# Mutating an antibody Fv against a bacterial lipoyl-binding domain-containing protein

Target sequence: MAAPSDRRYTRTHVWARRGDNGDVQVGLTHVPGTYLGEAVYVELPPLDAEVAIGEPVGLIESSSAVCEVVAPVSGIIVEINPAAEHSPETITADPYGEGWLLMVRPAAPAELDSLLTCEEYERLAG

Starting Fv: VH: QVQLLESGAELARPGASVKLSCKASGYTFTRHIMQWVRQRPGQGLEWIGAIIIRFNKPRYSQKFKGKATLTADTSSSTASMQLSSLASEDSAVYYCARFNNTNSYWGQGTSVTVSS VL: DIQMTQSPSSLSASLGGKVTITCKANQDVFEQLAWYQHKPGKGPRLLIYYADELKSGISSRFSGSGSGRDYSFSISNLEPEDAATYYCLQYFMMLATFGGGTKLEIK

Folding the sequences together gives this model.
């Protein structure tokens, strides 16, 4: 599985993709799934919560492990993927597609440009 | 400025319990994870567990499940660890710490001595 | 839990010399690995994070490298204040594990 080229990445295995309105879509890469297996539970911040780059803002649980979600950009939570609550297995089954987690309205849009490219991330992830 | 202030030294009998506290200041307490680490005399550092403050969700290393109980009080910005069924091997210095992959802040350590 | 095997457990070295310490994980930790210095009476100090990133304010005599399961840490041009115990720490998936530690003595 290859990291898509249309988004940026963090060293904590989170991707961030700018949408048409400037809001940033956030999800996990494929790496946490290699350890978690199938996700069974997720906790995410509420709408309108303020988050800061580098801070833990969510958690993903499987039967055997837990993964924190670290914010890739600072801003306000404007959307939560409704499928995460009802079908958490999609988070690990389709991490780059339907398994997205959050939409963030960025407080500092330039933060996204400082994240890793897909090539840089693939050299890290291996 | 991030500061973690731990409670004072404890002297306890075998079989007793103690509760250690760690008061945080200089940052938004609910936006971070608090870790607990111990060091027995002559031994290395041992990770005990962590609590995700925002979700009030503790995680423990396998060794400390049943020994340690982690809690947090957001109104006082205080994390606590209760150690139960104390034995002589639980004599150690116990640290609270706020660390992640890029930053690390540690309390001064709390000595716990278990003697009969 | 992820296991970390750190070696050597102790070593002695001369001023101006160089030492290397290794940590091996029992699974890939994707470079979420740090190196700490711990001296008696002080809290542990973060030196290296993400396997090879030097923490701001830490001397460039300290360095780290590695990937996958195998990581190395080196101190060059040893100084008396480098006498300490050094630990690797993995922090992958919210579970942390310290290596067993390496006690460094400077002659």
């Amino acid at each position: 599985m290859a990291a898509p080229s249309d988004r940026r990445y963090t060293r904590t295995h989170v991707w961030a993709r700018r949408g048409d309105n400037g809001d940033v879509q956030v999800g996990l890469t494929h790496v946490p799934g290699t350890y978690l297996g199938e996700a069974v539970y997720v906790e995410l911040p509420p709408l309108d919560a303020e988050v800061a780059i580098g801070e833990p803002v969510g958690l993903i649980e499987s039967s055997s492990a837990v993964c924190e979600v670290v914010a890739p950009v600072s801003g306000i939570i404007v959307e939560i993927n409704p499928a995460a609550e009802h079908s958490p297995e999609t988070i690990t089954a389709d991490p780059y597609g339907e398994g997205w987690l959050l939409m963030v309205r960025p407080a500092a849009p330039a933060e996204l440009d400082s994240l890793l490219t897909c090539e840089e991330y693939e050299r890290l992830a291996g | 400025q991030v500061q973690l202030l731990e409670s004072g030294a404890e002297l306890a009998r075998p079989g007793a319990s103690v509760k250690l506290s760690c008061k945080a200041s200089g940052y938004t307490f609910t936006r971070h994870i608090m870790q607990w680490v111990r060091q027995r005399p002559g031994q290395g550092l041992e990770w005990i567990g962590a609590i995700i403050i925002r979700f009030n969700k503790p995680r423990y290393s396998q060794k400390f499940k049943g020994k340690a109980t982690l809690t947090a009080d957001t109104s006082s910005s205080t994390a606590s660890m209760q150690l139960s069924s104390l034995a002589s091997e639980d004599s150690a210095v116990y640290y609270c710490a706020r660390f992640n992959n890029t930053n690390s802040y540690w309390g001064q350590g709390t000595s716990v001595t278990v003697s009969s | 839990d992820i296991q970390m095997t750190q070696s050597p457990s102790s070593l002695s070295a001369s001023l101006g010399g160089k030492v290397t310490i290794t940590c091996k994980a029992n699974q890939d930790v994707f470079e979420q690995l740090a190196w700490y210095q711990h001296k008696p009476g002080k809290g542990p100090r973060l030196l290296i994070y993400y396997a090879d990133e030097l923490k701001s304010g830490i001397s460039s005599r300290f360095s780290g490298s590695g990937s996958g399961r195998d990581y190395s840490f080196s101190i060059s041009n040893l100084e008396p204040e480098d006498a300490a115990t050094y630990y690797c720490l993995q922090y992958f998936m919210m579970l942390a594990t310290f290596g067993g530690g390496t006690k460094l003595e400077i002659k």

The site on this bacterial lipoyl-binding domain-containing protein combined acidic residues (Glu50, Glu55, Glu61, Glu68), a hydrophobic stretch from Pro56 to Leu59, and a patch around Val31 and Tyr35, with Arg11 and His13 also within the antibody's reach. All structures and binding outcomes here were computed, and none was measured.

Antibody residues carry H: (heavy) or L: (light) and are numbered sequentially along each chain; unprefixed residues belong to the target. Each design was compared with the parent sequence, the best one up to that point.

## Design 1: L:Tyr50Asp

L:Tyr50, in CDR-L2, lay against Arg11 and made a backbone hydrogen bond with it. The Asp variant was a better predicted binder and became the parent sequence. It still touched Arg11 but lost the hydrogen bond. Negative charge near the arginine may have helped in this setting, although Asp formed no salt bridge.

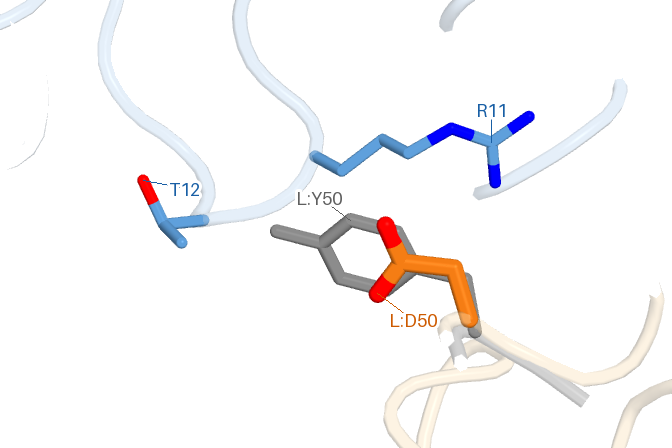
L:Tyr50Asp beside Arg11 and Thr12, with the old side chain gray, the new one orange and target residues blue. Here and below, any dashes link polar atoms that lie close in one sampled model; the text follows the consensus of the predictions, so the two can differ.

## Design 2: H:Phe55Ser and H:Lys57Gln

In CDR-H2, H:Phe55 packed against Glu43, Val57 and Gly58, while H:Lys57 touched Leu59 and paired with Glu61. This design was a much poorer predicted binder, with no reliable placement on the target. Removing an aromatic ring and a positive charge together probably undermined the loop's hold.

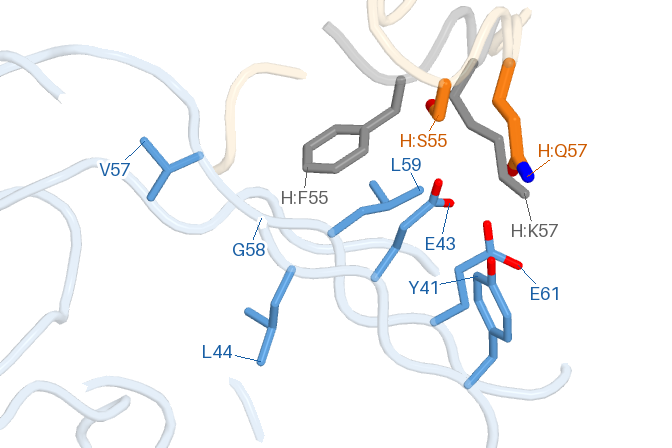
H:Phe55Ser and H:Lys57Gln, laid onto the earlier pose, near Glu43, Val57, Leu59 and Glu61.

## Design 3: H:Arg54Glu and L:Phe92Tyr

H:Arg54 formed a salt bridge with Glu55, and L:Phe92, in CDR-L3, contacted His13, Val31 and Tyr35. The double mutant was a far poorer predicted binder and had no dependable pose. Charge repulsion from Glu55 was a plausible cause, but the hydroxyl added at a largely hydrophobic patch could also have contributed.

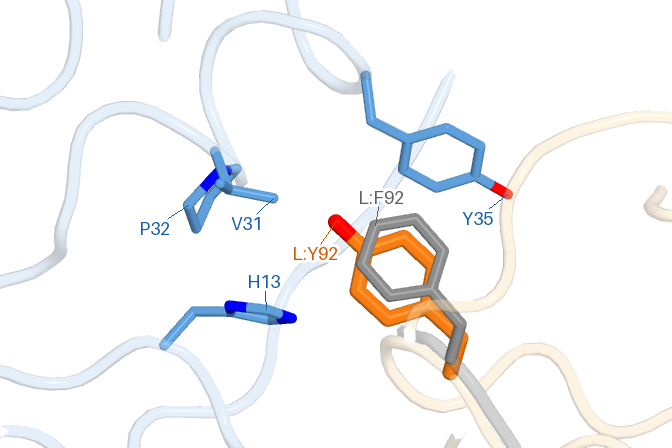
L:Phe92Tyr with His13, Val31, Pro32 and Tyr35.

## Design 4: H:Arg54Lys, H:Pro58Ala and L:Asp50Tyr

H:Arg54 paired with Glu55, H:Pro58 made no lasting target contact, and L:Asp50 touched Arg11. The result was a comparable predicted binder, so the parent sequence stayed. Lys preserved the salt bridge, Ala remained off the target, Tyr touched Arg11, and L:Tyr91 gained a hydrogen bond to Glu68. Either positive side chain appeared able to serve Glu55.

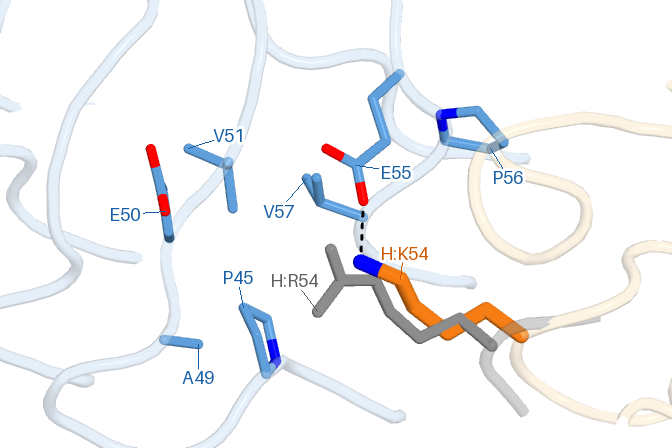
H:Arg54Lys near Glu50, Glu55 and Pro56.

## Design 5: H:Ile33Leu and H:Phe55Tyr

H:Ile33, in CDR-H1, rested on Pro56, and H:Phe55 on Glu43, Val57 and Gly58. These conservative mutations gave a poorer predicted binder. Leu still met Pro56, while Tyr traded Gly58 for Leu44 and hydrogen-bonded to the backbones of Leu44 and Val57. The contacts did not explain the decline, though burying a hydroxyl can cost more than its bonds repay.

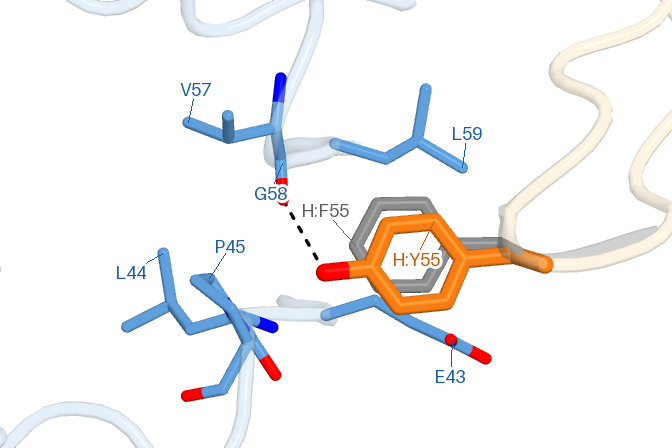
H:Phe55Tyr among Glu43, Leu44, Val57 and Gly58.

## Design 6: H:Arg31Ile

H:Arg31, in CDR-H1, lay along Glu55 and formed a salt bridge with it. This single mutation made a much poorer predicted binder. Ile touched Glu50 and Ala52 instead. H:His32 picked up a hydrogen bond to Glu55, but the H:Arg54 salt bridge and light-chain contacts with His13 and Val31 disappeared. The arginine probably helped position the whole Fv.

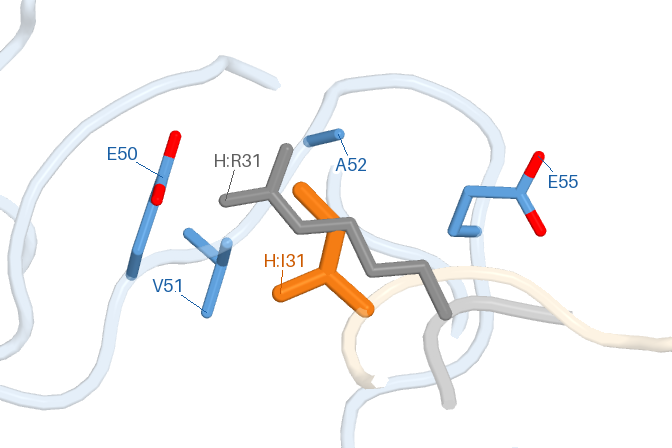
H:Arg31Ile with Glu50, Ala52 and Glu55.

## Design 7: H:Arg31Tyr, H:Ile52Met and L:Asp50Ser

H:Arg31 paired with Glu55, H:Ile52 grazed Leu59, and L:Asp50 contacted Arg11. The combination was a far poorer predicted binder, and its position on the target was uncertain. Losing the arginine could have sufficed, given design 6, which left the other two mutations unjudged.

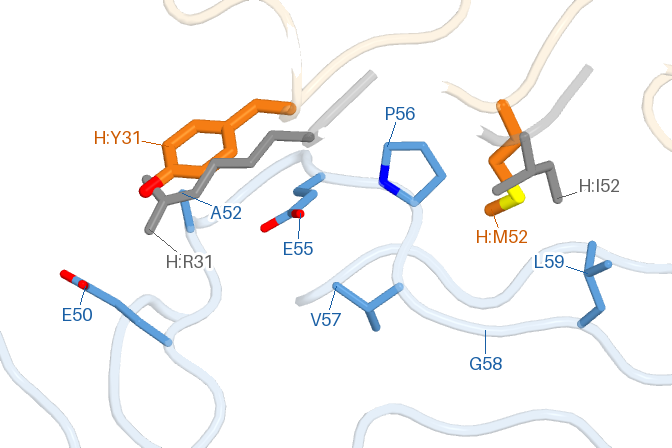
H:Arg31Tyr and H:Ile52Met near Glu50, Glu55 and Leu59.

## Design 8: H:Arg31Lys, H:Phe55Asn and H:Arg59Gly

The original residues engaged Glu55 (H:Arg31), Glu43, Val57 and Gly58 (H:Phe55), and Val66 (H:Arg59). A much poorer predicted binder resulted, without a trustworthy pose. Lys retained the positive charge, but Asn and Gly stripped packing surface from CDR-H2, which may have been the larger loss.

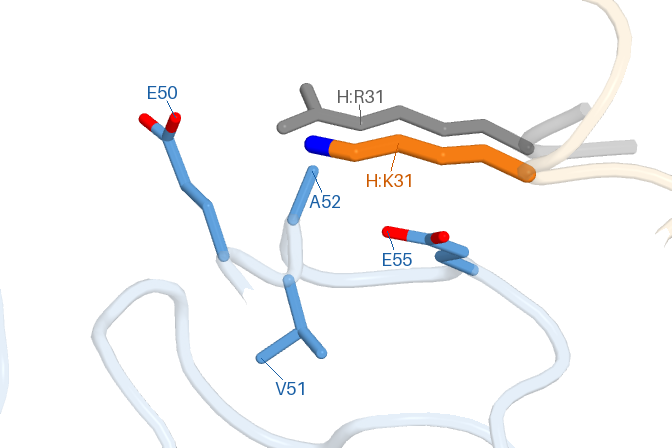
H:Arg31Lys, laid onto the earlier pose, near Glu50 and Glu55.

## Design 9: H:His32Asn, L:Gln32Glu and L:Asp50Tyr

H:His32 brushed Pro56, L:Gln32 hydrogen-bonded to His13, and L:Asp50 touched Arg11. The triple mutant was a poorer predicted binder. Asn made no persistent contact, Glu kept the His13 bond, Tyr stayed against Arg11, and L:Met94 reached Glu68. These small differences offered no clear explanation.

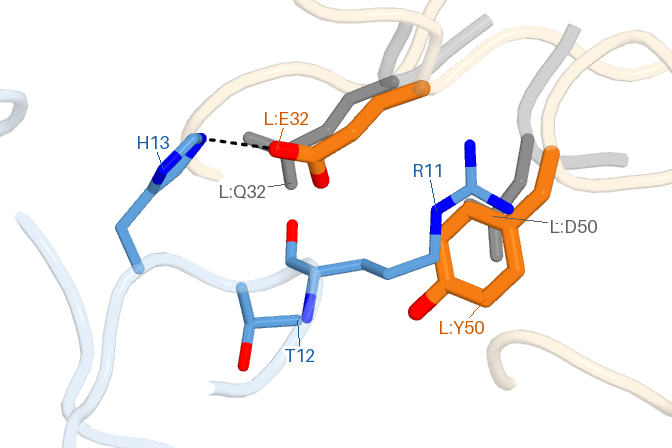
L:Gln32Glu and L:Asp50Tyr with Arg11, Thr12 and His13.

## Design 10: H:Ile33Arg, L:Phe30Leu and L:Asp50Gln

H:Ile33 sat on Pro56, L:Phe30 in CDR-L1 spanned His13, Val31 and Ala125, and L:Asp50 met Arg11. Together the mutations produced a far poorer predicted binder. Arg paired with Glu68, Leu shifted to Tyr35, and Gln made a backbone hydrogen bond with Arg11. L:Asp52 and L:Glu53 gained salt bridges to Arg11, but other light-chain contacts with His13 and Leu124 vanished. New ion pairs apparently could not replace the lost packing.

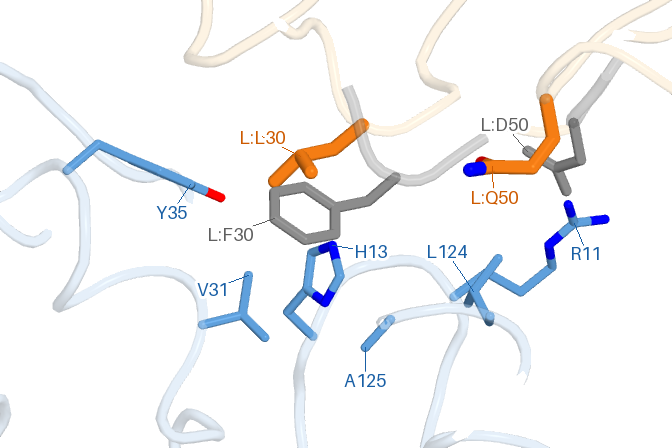
L:Phe30Leu and L:Asp50Gln near Arg11, His13, Val31 and Tyr35.

## Design 11: L:Gln32Leu

L:Gln32, in CDR-L1, hydrogen-bonded to His13. With Leu there, the Fv was a poorer predicted binder. The new side chain only skimmed Arg11 and His13, so in this parent sequence it seemed to surrender a polar contact for little packing.

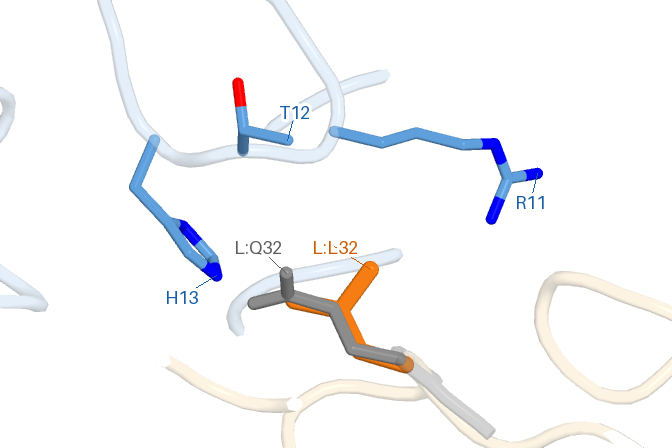
L:Gln32Leu beside Arg11, Thr12 and His13.

## Design 12: H:Arg59Tyr, L:Glu31Phe and L:Asp50Tyr

H:Arg59 touched Val66, L:Glu31 paired with Arg11 and contacted Leu124, and L:Asp50 lay against Arg11. This design was a better predicted binder and became the parent sequence. H:Tyr59 covered Leu59, Glu61 and Val66 and hydrogen-bonded to Glu61. L:Phe31 kept the Leu124 contact, L:Tyr50 touched Arg11, and L:Glu53 took over the salt bridge. H:Ile52 also settled on Leu59, and L:Ile2 on Tyr35. Broader packing probably helped, though no mutation could be credited alone.

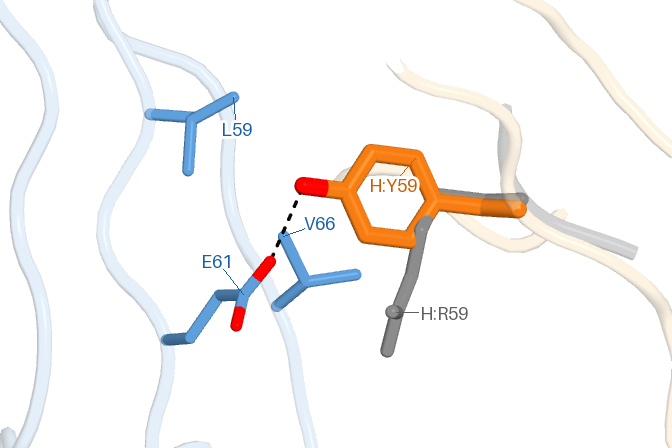
H:Arg59Tyr with Leu59, Glu61 and Val66.

## Design 13: H:Pro58Ala and L:Gln32Leu

H:Pro58 had no stable target contact, and L:Gln32 still hydrogen-bonded to His13. The pair yielded a better predicted binder and was carried forward. Ala stayed off the target, and Leu only grazed Arg11, Thr12 and His13. H:Arg31 gained Glu50 and Val51, and H:Ile33 gained Glu68, while the H:Arg54 salt bridge and the L:Phe30 contact with Ala125 were lost. Since Leu alone had hurt in design 11, either the new background or a loop relaxed by removing proline may have changed the fit.

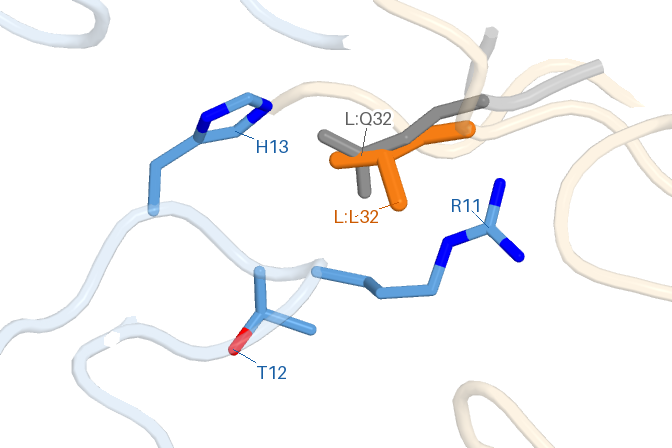
L:Gln32Leu near Arg11, Thr12 and His13.

## Design 14: L:Asp52Tyr

L:Asp52, in CDR-L2, formed a salt bridge with Arg11. The mutant was an essentially equivalent predicted binder and was not retained. Tyr hydrogen-bonded to Arg11 and L:Glu53 packed against that arginine, perhaps compensating for the lost charge. H:Arg31 lost Glu50 and Val51, and H:Asn101 lost Thr12.

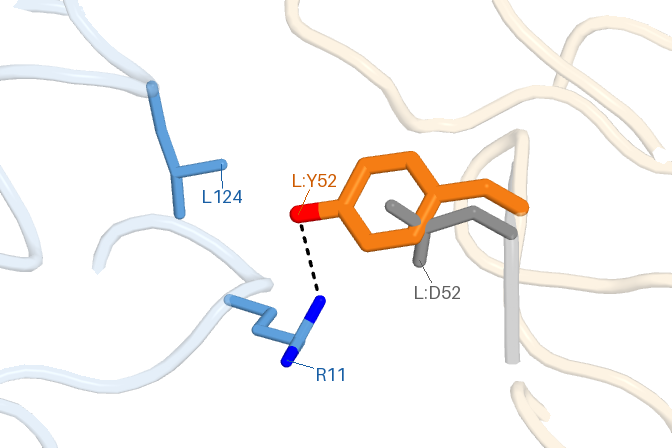
L:Asp52Tyr with Arg11 and Leu124.

## The resulting Fv

Design 13 was the best overall, a far better predicted binder than the start, with a confidently modelled interface. It carried H:Pro58Ala, H:Arg59Tyr, L:Glu31Phe and L:Gln32Leu; L:Tyr50 had been restored.

Final sequence: VH: QVQLLESGAELARPGASVKLSCKASGYTFTRHIMQWVRQRPGQGLEWIGAIIIRFNKAYYSQKFKGKATLTADTSSSTASMQLSSLASEDSAVYYCARFNNTNSYWGQGTSVTVSS VL: DIQMTQSPSSLSASLGGKVTITCKANQDVFFLLAWYQHKPGKGPRLLIYYADELKSGISSRFSGSGSGRDYSFSISNLEPEDAATYYCLQYFMMLATFGGGTKLEIK

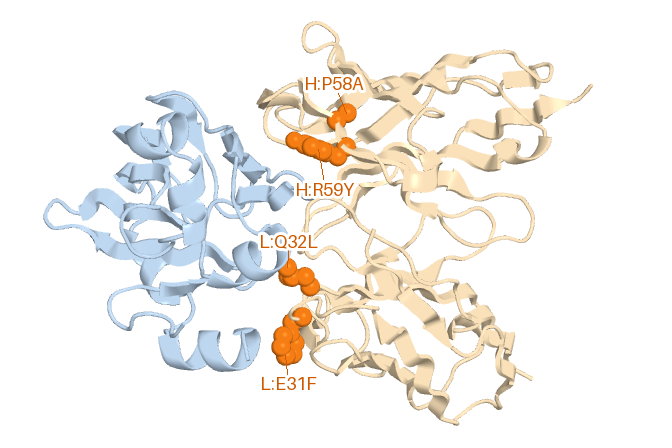
The final complex, with the target pale blue, the binder pale orange and side chains differing from the start as orange spheres.

## What the target wanted

The predictions favored positive side chains facing the glutamates, most clearly H:Arg31 at Glu55, with H:Lys57 at Glu61. They also favored hydrophobic cover, with H:Ile33 on Pro56, H:Phe55 across Val57 to Leu59, and H:Tyr59 between Leu59 and Val66, where it could also hydrogen-bond to Glu61. On the light chain, L:Phe30, L:Phe92 and L:Met93 covered the Val31 and Tyr35 patch, and L:Phe31 met Leu124. Arg11 accepted various partners, ending with L:Tyr50, L:Asp52 and L:Glu53.

The predictions disfavored removing the charge of H:Arg31. Shrinking the interface phenylalanines, adding hydroxyls to them or placing an acid opposite Glu55 also accompanied losses, though only in combined mutations. Extra polar bonds did not guarantee a better predicted binder, and the preferred residues at L:32 and L:50 seemed to depend on the surrounding sequence.